Binder design against an Xcc1710-like domain-containing protein

The target is an Xcc1710-like domain-containing protein from Gammaproteobacteria.

Target sequence: MELIQERPDFDYVLRGADGQRVLVNDQTLTASCIVSPQRLVTAWPVSALAMLTEDTLAPLFDLKPDVILLGTGERQSFPPASVMAAVLGRGIGLEPMTNAACARTYNVLAGEGRKVVAAFVLPG

Starting binder: NEERRRRRIALKGRVAERERRFVRRFRERFRRAGGKDPELREALKEAVRQFKEAKKDYKEALQ

The predicted pose of the binder on its target:
Amino acid sequence: MELIQERPDFDYVLRGADGQRVLVNDQTLTASCIVSPQRLVTAWPVSALAMLTEDTLAPLFDLKPDVILLGTGERQSFPPASVMAAVLGRGIGLEPMTNAACARTYNVLAGEGRKVVAAFVLPG
Amino acid sequence: NEERRRRRIALKGRVAERERRFVRRFRERFRRAGGKDPELREALKEAVRQFKEAKKDYKEALQ
């Protein structure tokens, strides 16, 4: 008999994020990372938005998301227009936001069973 | 389009509501622990900060 009604829905929970770090489960990550409900990429070699290209986005596309949440640091910034076009052209939603907002939004979408990917750009 | 805007606003609302539930949970735990537990006090302060930011995001999206 199940005494607890809650079920884990996803493996990677974001406990917070700021301009310098991302807290995933019990880990503190200080380099740019990609977080999805079932996968964590801890060594994403993107330390500034200007480094985003279709090639550096490939790890995100490989996770087959419906929506990408892009954590841009302490303040919201926009990636290059070519990046916006590449993501939207694949039918994927792209939402730039602060790292803190990204963590909060990811947990909601992952908890709803959505195919969400959160990508955090941290200075290297 | 307008439907995507409405979905974004609704999502920010759900985010703010989730953070509000954390504030209520930590406030109750802090009170039940006697209102002097420093770890629960800090957790409550953090929950309030997160809620205030999520609420601000939601209000800005309504504009």
């Amino acid at each position: 008999m199940e005494l607890i009604q809650e079920r884990p829905d996803f493996d990677y929970v974001l406990r917070g994020a700021d301009g310098q770090r991302v807290l995933v489960n019990d880990q503190t990550l200080t380099a740019s990372c990609i977080v999805s409900p079932q996968r964590l990429v801890t060594a994403w070699p993107v330390s500034a938005l200007a480094m985003l290209t279709e090639d550096t986005l490939a790890p995100l596309f490989d996770l087959k998301p419906d929506v990408i949440l892009l954590g841009t640091g302490e303040r919201q910034s926009f990636p290059p227009a070519s990046v916006m076009a590449a993501v939207l052209g694949r039918g994927i939603g792209l939402e730039p936001m602060t790292n803190a907002a990204c963590a909060r939004t990811y947990n909601v979408l992952a908890g709803e069973g959505r195919k969400v990917v959160a990508a955090f750009v941290l200075p290297g | 389009n307008e439907e995507r805007r409405r979905r974004r606003i609704a999502l920010k609302g759900r985010v703010a509501e989730r953070e509000r539930r954390f504030v209520r949970r930590f406030r109750e735990r802090f009170r039940r622990a006697g209102g002097k537990d420093p770890e629960l006090r800090e957790a409550l302060k953090e929950a309030v900060r997160q809620f205030k930011e999520a609420k601000k995001d939601y209000k800005e999206a309504l504009q």

All structures and binding effects here are computed, and experiments would be needed to confirm them.

1. The binder's Ala43, on helix 2, has no lasting contact with the target. How does A43Q stack up on predicted binding against the current lead, here the starting binder?

Result: Roughly level, so the lead stays. Gln43 also finds no steady partner, which probably explains the tie, although binder Phe22 now touches target Ile4.

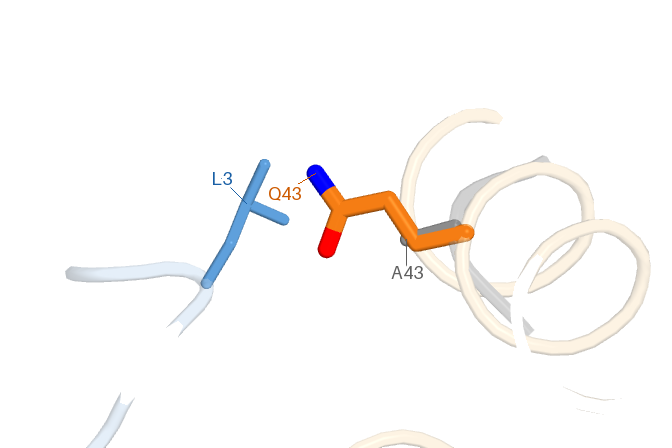
A43Q near target Leu3, with the old side chain gray, the new one orange and target residues blue. Here and below, any dashes link polar atoms that lie close in one sampled model; the text counts only contacts that most of the models share.

2. On helix 1, binder Arg14 forms a salt bridge with target Glu112 and Glu19 rests against target Arg104, which also pairs with Glu53 of helix 2. Do R14M, E19Q and E53D together help or hurt predicted binding?

Result: They hurt badly, and no reliable bound arrangement emerges. Removing two charges and shortening an acidic side chain may undo the electrostatic fit.

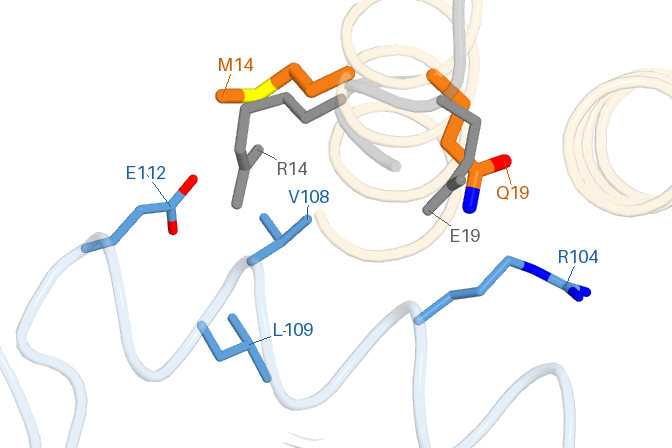
R14M and E19Q overlaid on the earlier pose, with target Arg104, Val108, Leu109 and Glu112.

3. Binder Lys12, on helix 1, has no steady partner. How does K12M compare with the current lead in predicted affinity?

Result: It outperforms the lead and replaces it. Met12 lies against target Thr105, the binder shifts, and its Arg8 gains hydrogen bonds to target Gln76 and the Pro96 backbone. An uncharged, flexible chain probably settles here more easily than lysine, whose charge is costly to bury.

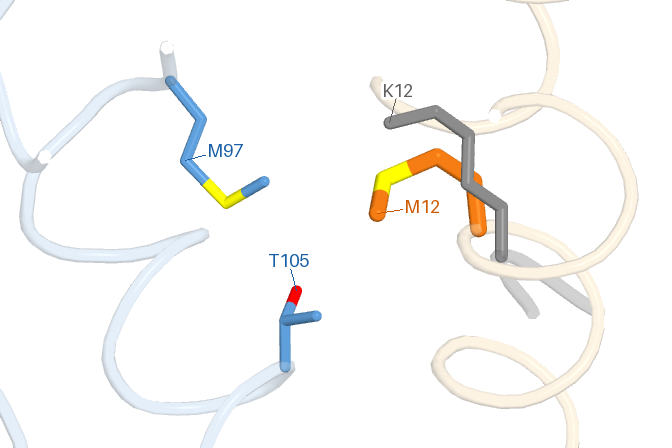
K12M with target Met97 and Thr105.

4. Binder Arg8 engages target Gln76, Glu95, Pro96 and Met97. Binder Arg14 pairs with target Glu112 but sits near the like-charged Arg114, while binder Arg20 has no steady contact. Is the predicted effect of R8H, R14Y and R20K on affinity positive, negative or null?

Result: Strongly negative. The model cannot place this binder with confidence. Giving up the salt bridges at positions 8 and 14 may contribute, but the edits cannot be judged separately.

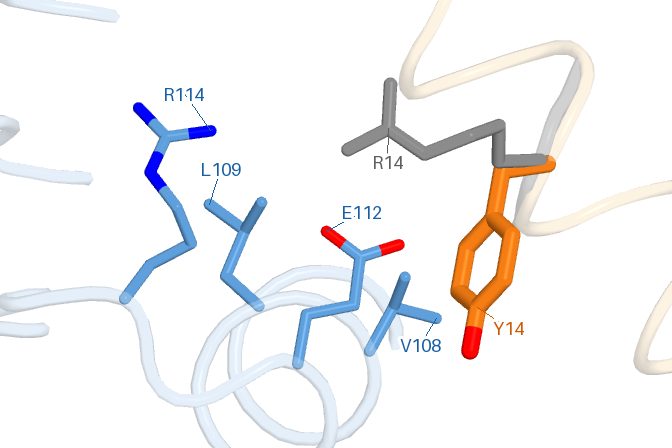
R14Y overlaid on the earlier pose, with target Val108, Leu109, Glu112 and Arg114.

5. Binder Arg6 has no steady contact, while Arg14 and Glu53 pair with target Glu112 and Arg104, respectively. How do R6Q, R14Y and E53G affect the computed favourability of binding?

Result: It goes down. Gln6 stays unengaged, Tyr14 touches target Val108 and hydrogen-bonds to Glu112, and the Gly53 backbone bonds to target Arg104. Binder Arg8 loses its bridge to Glu95 and Met12 leaves Thr105, losses that may outweigh the gains.

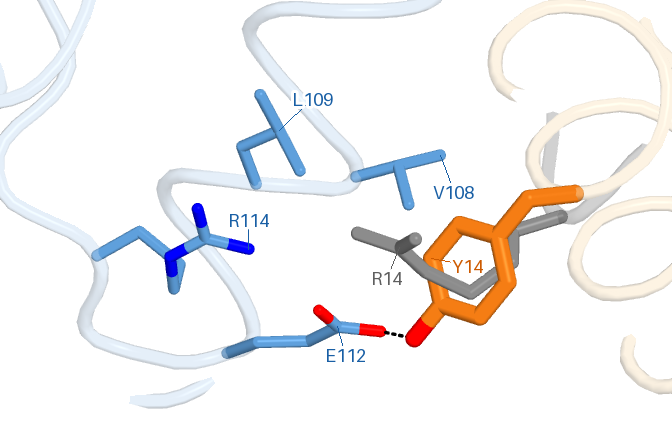
R14Y with target Val108, Leu109, Glu112 and Arg114.

6. Binder Arg8, Arg14 and Glu53 still pair with target Glu95, Glu112 and Arg104, respectively. How does a design with R8H, R14Y and E53G stack up on predicted binding?

Result: Ahead, and it becomes the current lead. His8 rests against target Gln76 and Met97, Tyr14 hydrogen-bonds to Glu112, and the Gly53 backbone bonds to Arg104. The binder shifts, bringing its Arg4, Leu11 and Met12 onto target Met84, Glu95 and Met97, respectively, while giving up contacts with Val108 and Leu109. Each edit also appears in an unsuccessful design, so the benefit seems to depend on the combination.

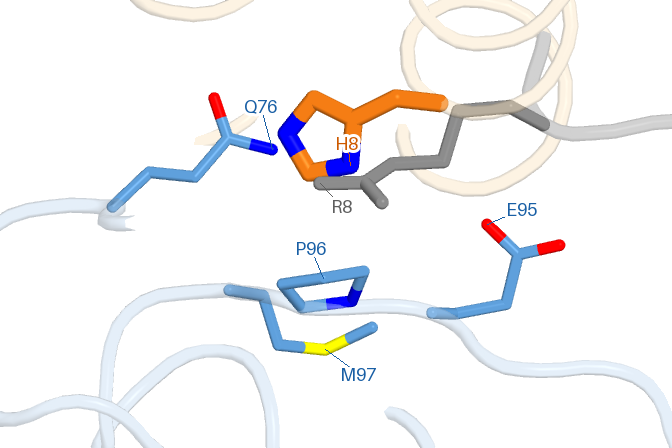
R8H with target Gln76, Glu95, Pro96 and Met97.

7. Binder Tyr14 hydrogen-bonds to target Glu112, Arg18 touches Val108 and pairs with Glu112, and Glu19 only grazes Arg104 and Val108. Do Y14R, R18Q and E19Y help or hurt predicted binding?

Result: They hurt greatly. The binder moves, leaving Arg14 brushing target Leu88, Gln18 against Met84, and Tyr19 bonded to the backbone of Pro79 and Pro80. These contacts apparently cannot replace the hold around Glu112.

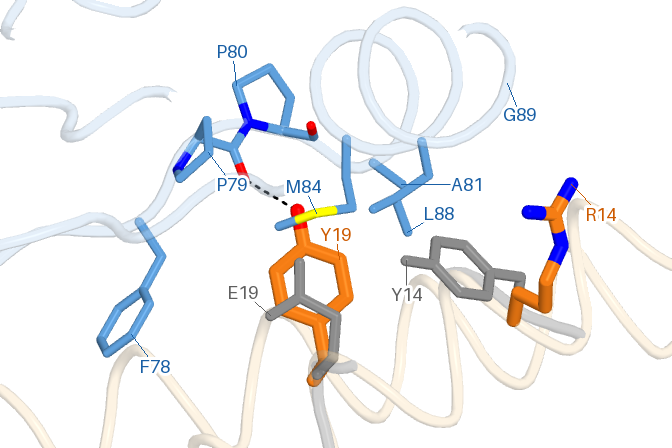
E19Y and Y14R, with the old binder overlaid on the new pose, near target Pro79, Pro80, Met84 and Leu88.

8. Binder His8 touches target Gln76 and Met97, Leu11 lies against Glu95 and Thr105, and Tyr14 bonds to Glu112. How does a design with H8Q, L11R and Y14F compare in predicted affinity?

Result: It falls far short of the current lead, with no dependable placement on the target. Phenylalanine lacks tyrosine's hydrogen-bonding hydroxyl, and arginine puts a long, charged chain where leucine fitted. Either could matter, as could losing His8.

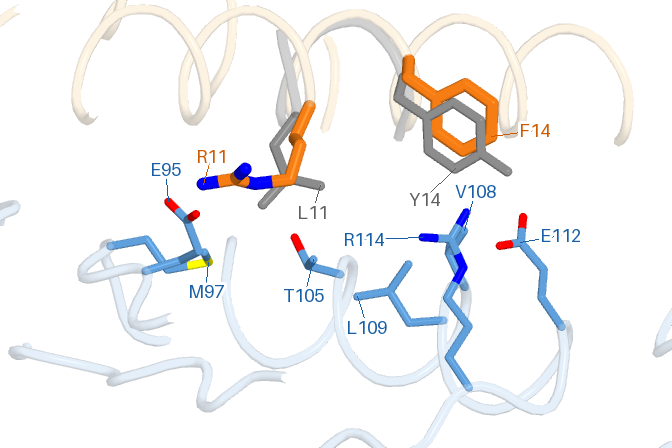
L11R and Y14F overlaid on the earlier pose, with target Glu95, Thr105 and Glu112.

9. Binder Arg7 pairs with target Glu95, Arg18 engages Val108 and Glu112, and Glu19 skims Arg104 and Val108. Is the predicted effect of R7T, R18K and E19M positive, negative or null?

Result: About null, so the lead stays. Thr7 hardly reaches Glu95, Lys18 preserves arginine's contacts, and Met19 meets target Ile4 and Arg104. The added packing may offset the lost salt bridge.

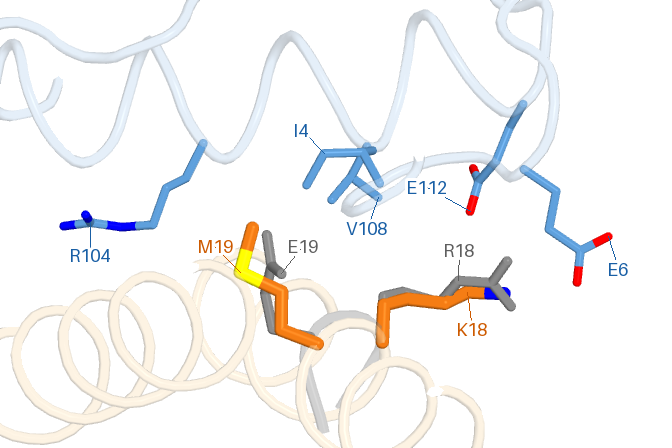
R18K and E19M with target Ile4, Arg104, Val108 and Glu112.

10. Binder Phe26, on helix 1, leans on target Ile4. How does F26Y affect the computed favourability of binding?

Result: It is essentially unaffected, and the edit is not kept. Tyr26 lies against target Glu6 instead, apparently exchanging one contact for another of similar worth.

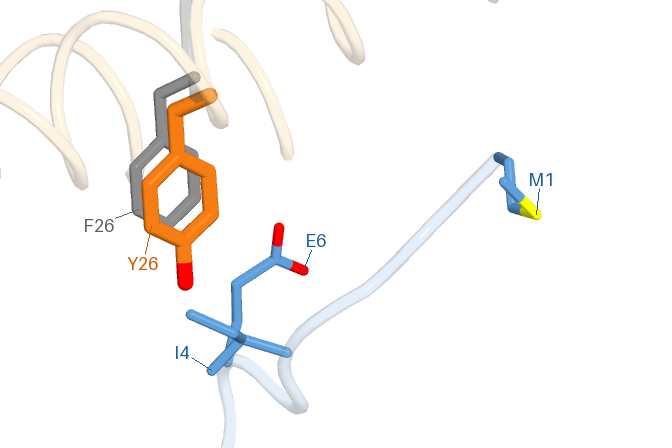
F26Y with target Met1, Ile4 and Glu6.

11. Binder Tyr14 bonds to target Glu112, Phe22 touches target Ile4, and Ala43 has no steady partner. How does a design with Y14R, F22M and A43Q stack up on predicted binding?

Result: Behind the current lead. Met22 still touches Ile4, which Gln43 just brushes. Arg14 pairs with Glu112 but lies near target Arg114, and binder Arg18 loses its own bridge to Glu112. Crowded positive charge is a plausible cause, though no edit is isolated.

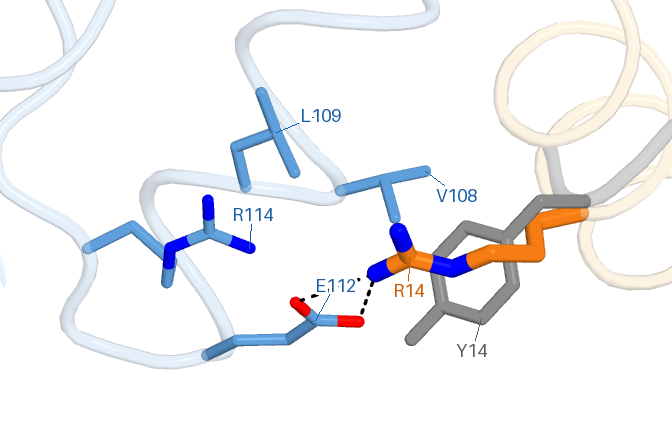
Y14R with target Val108, Leu109, Glu112 and Arg114.

12. Binder Ala43 still makes no lasting contact. Does A43L help or hurt predicted binding?

Result: Neither, and alanine stays. Leu43 also finds no partner, suggesting that this position contributes little. Binder His8 and Phe26 slip off target Met97 and Ile4, respectively, without evident cost.

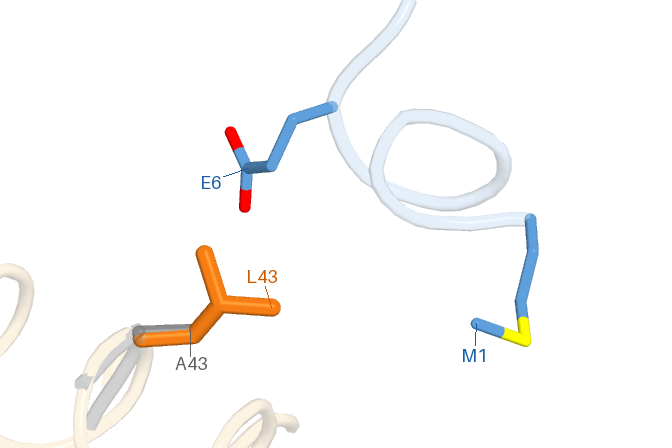
A43L near target Met1 and Glu6.

13. Binder Arg18 engages target Val108 and Glu112, Glu19 grazes Arg104 and Val108, and Gln50 on helix 2 rests against Arg104. How does a design with R18K, E19Y and Q50F compare in predicted affinity?

Result: It outperforms the current lead and takes its place. Lys18 keeps arginine's contacts. Tyr19 covers Arg104 and Val108 and hydrogen-bonds to the Arg104 backbone, while Phe50 lies against target Ile4 and Arg15. Binder Glu46 gains a salt bridge to that Arg15 and Arg49 bonds to its backbone, although Gly53 loses its bond to Arg104. The rings probably bury more nonpolar surface, but design 7 suggests that Tyr19 depends on its neighbours.

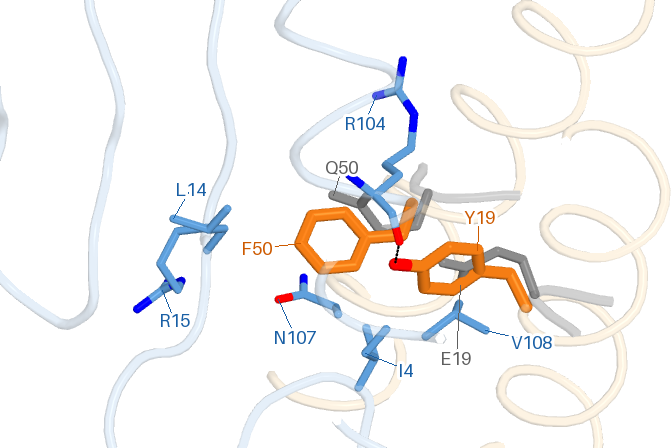
Q50F and E19Y with target Ile4, Arg15, Arg104 and Val108.

14. Binder Phe26 touches target Ile4. On helix 2, Ala54 skims target Arg104, while Asp57 pairs with it and touches Ala101. Is the predicted effect of F26Y, A54M and D57E positive, negative or null?

Result: Strongly negative. Tyr26 bonds to the target's Leu3 backbone, Met54 presses against Ala101 and Arg104, and Glu57 bonds to Thr98 but lacks the Arg104 bridge. Binder Arg49 also lets go of target Arg15. F26Y alone was neutral on an earlier lead, so the bulkier helix 2 residues are the likelier cause.

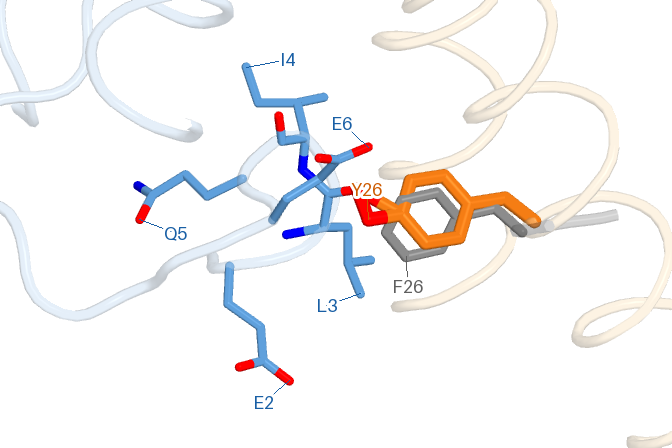
F26Y with target Leu3, Ile4 and Glu6.

15. Binder Tyr19 engages target Arg104 and Val108, Phe26 touches Ile4, and Asp57 pairs with Arg104. How do Y19W, F26V and D57N affect the computed favourability of binding?

Result: It drops sharply, and no trustworthy complex is predicted. Tryptophan lacks the hydroxyl, valine has less reach, and asparagine cannot form a salt bridge, so several supports may fail together.

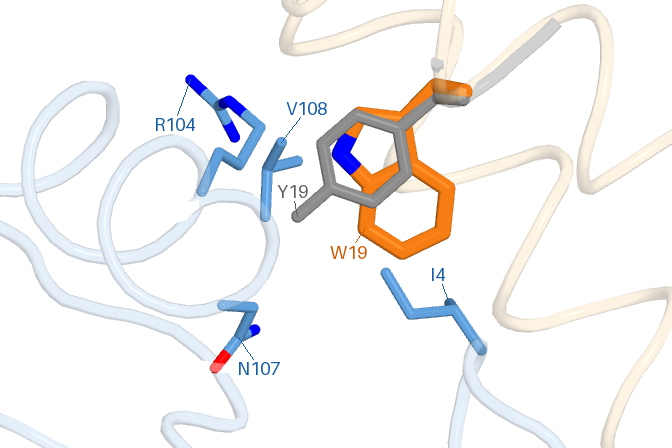
Y19W overlaid on the earlier pose, with target Ile4, Arg104, Asn107 and Val108.

16. Binder Arg7 pairs with target Glu95, Lys18 engages Val108 and Glu112, and Phe22 touches Ile4. How does a design with R7K, K18S and F22V stack up on predicted binding?

Result: Roughly level, so the lead stays. Lys7 scarcely reaches Glu95, Ser18 keeps only Val108, and Val22 meets target Leu3. The salt bridges at positions 7 and 18 seem dispensable here, perhaps because water competes for them.

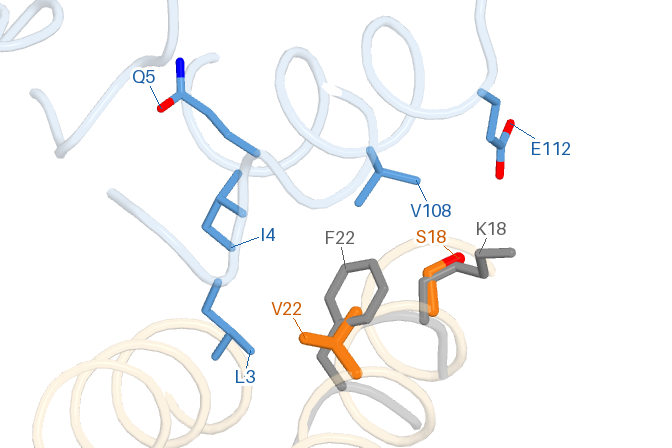
K18S and F22V with target Leu3, Ile4, Val108 and Glu112.

17. Binder Arg4 lies against target Phe78 and Met84, Phe22 touches target Ile4, and Asp57 engages Ala101 and Arg104. Do R4K, F22Q and D57E help or hurt predicted binding?

Result: They hurt. Lys4 keeps only Met84, and Gln22 merely brushes target Met1. Glu57 retains aspartate's contacts and adds a hydrogen bond to Thr98, so the lost packing on Phe78 and Ile4 may be responsible.

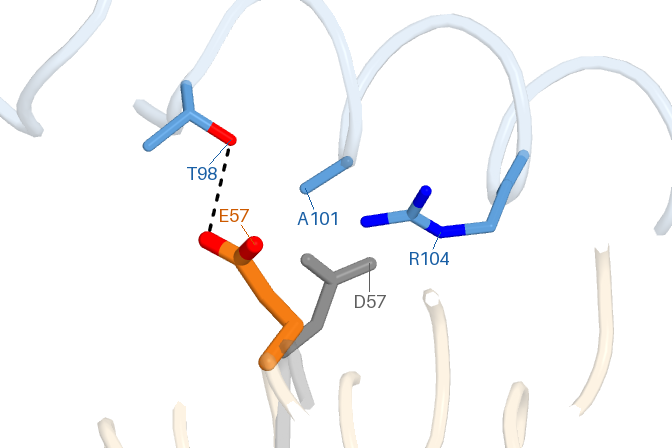
D57E with target Thr98, Ala101 and Arg104.

18. Binder Lys18 engages target Val108 and Glu112, Phe22 and Glu46 touch target Ile4, and Glu46 also pairs with target Arg15. How does a design with K18R, F22L and E46I compare in predicted affinity?

Result: It matches the current lead closely and is not adopted. Arg18 and Leu22 preserve the old contacts. Ile46 touches target Met1, and both it and binder Arg49 lose Arg15, suggesting that those polar links are not essential.

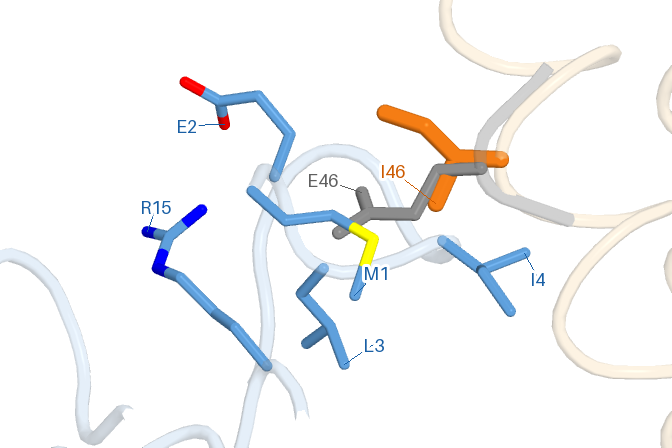
E46I with target Met1, Ile4 and Arg15.

Design 13 is the best overall, predicted to bind far better than the starting binder through a confidently modelled interface. It carries R8H, K12M, R14Y, R18K, E19Y, Q50F and E53G.

Final binder: NEERRRRHIALMGYVAEKYRRFVRRFRERFRRAGGKDPELREALKEAVRFFKGAKKDYKEALQ

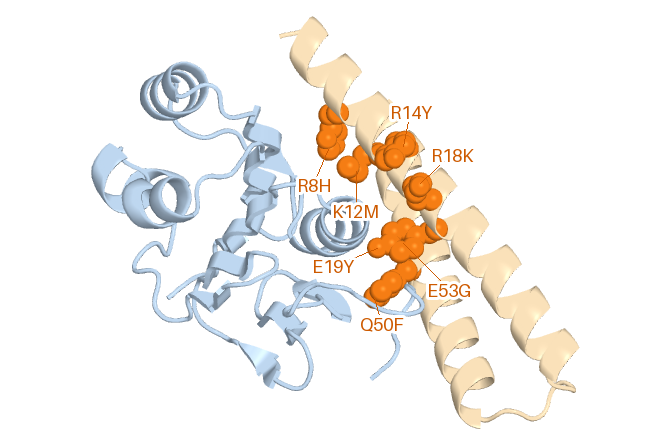
The final complex, with the target pale blue, the binder pale orange and side chains that differ from the start as orange spheres.

The predictions favor a binder whose first helix presents mostly uncharged side chains to the target's Glu95 to Glu112 region. Binder Leu11, Met12 and Val15 cover target Glu95, Met97 and Thr105, and methionine at 12 is the only gain traced to a single edit. Tyrosines at 14 and 19 combine packing with hydrogen bonds to target Glu112 and the Arg104 backbone, though each succeeds only in certain combinations. Binder Phe22, Phe26 and Phe50 gather around target Ile4, and leucine or valine is tolerated at 22. Binder Arg4 covers target Phe78 and Met84, and Asp57 pairs with target Arg104.

The predictions leave more freedom at binder positions 7, 18, 43 and 46. They argue for caution with arginine at 11, replacing Tyr14, polar residues at 22, extra bulk at 54 and changing Asp57, although each of these warnings comes from designs with several edits.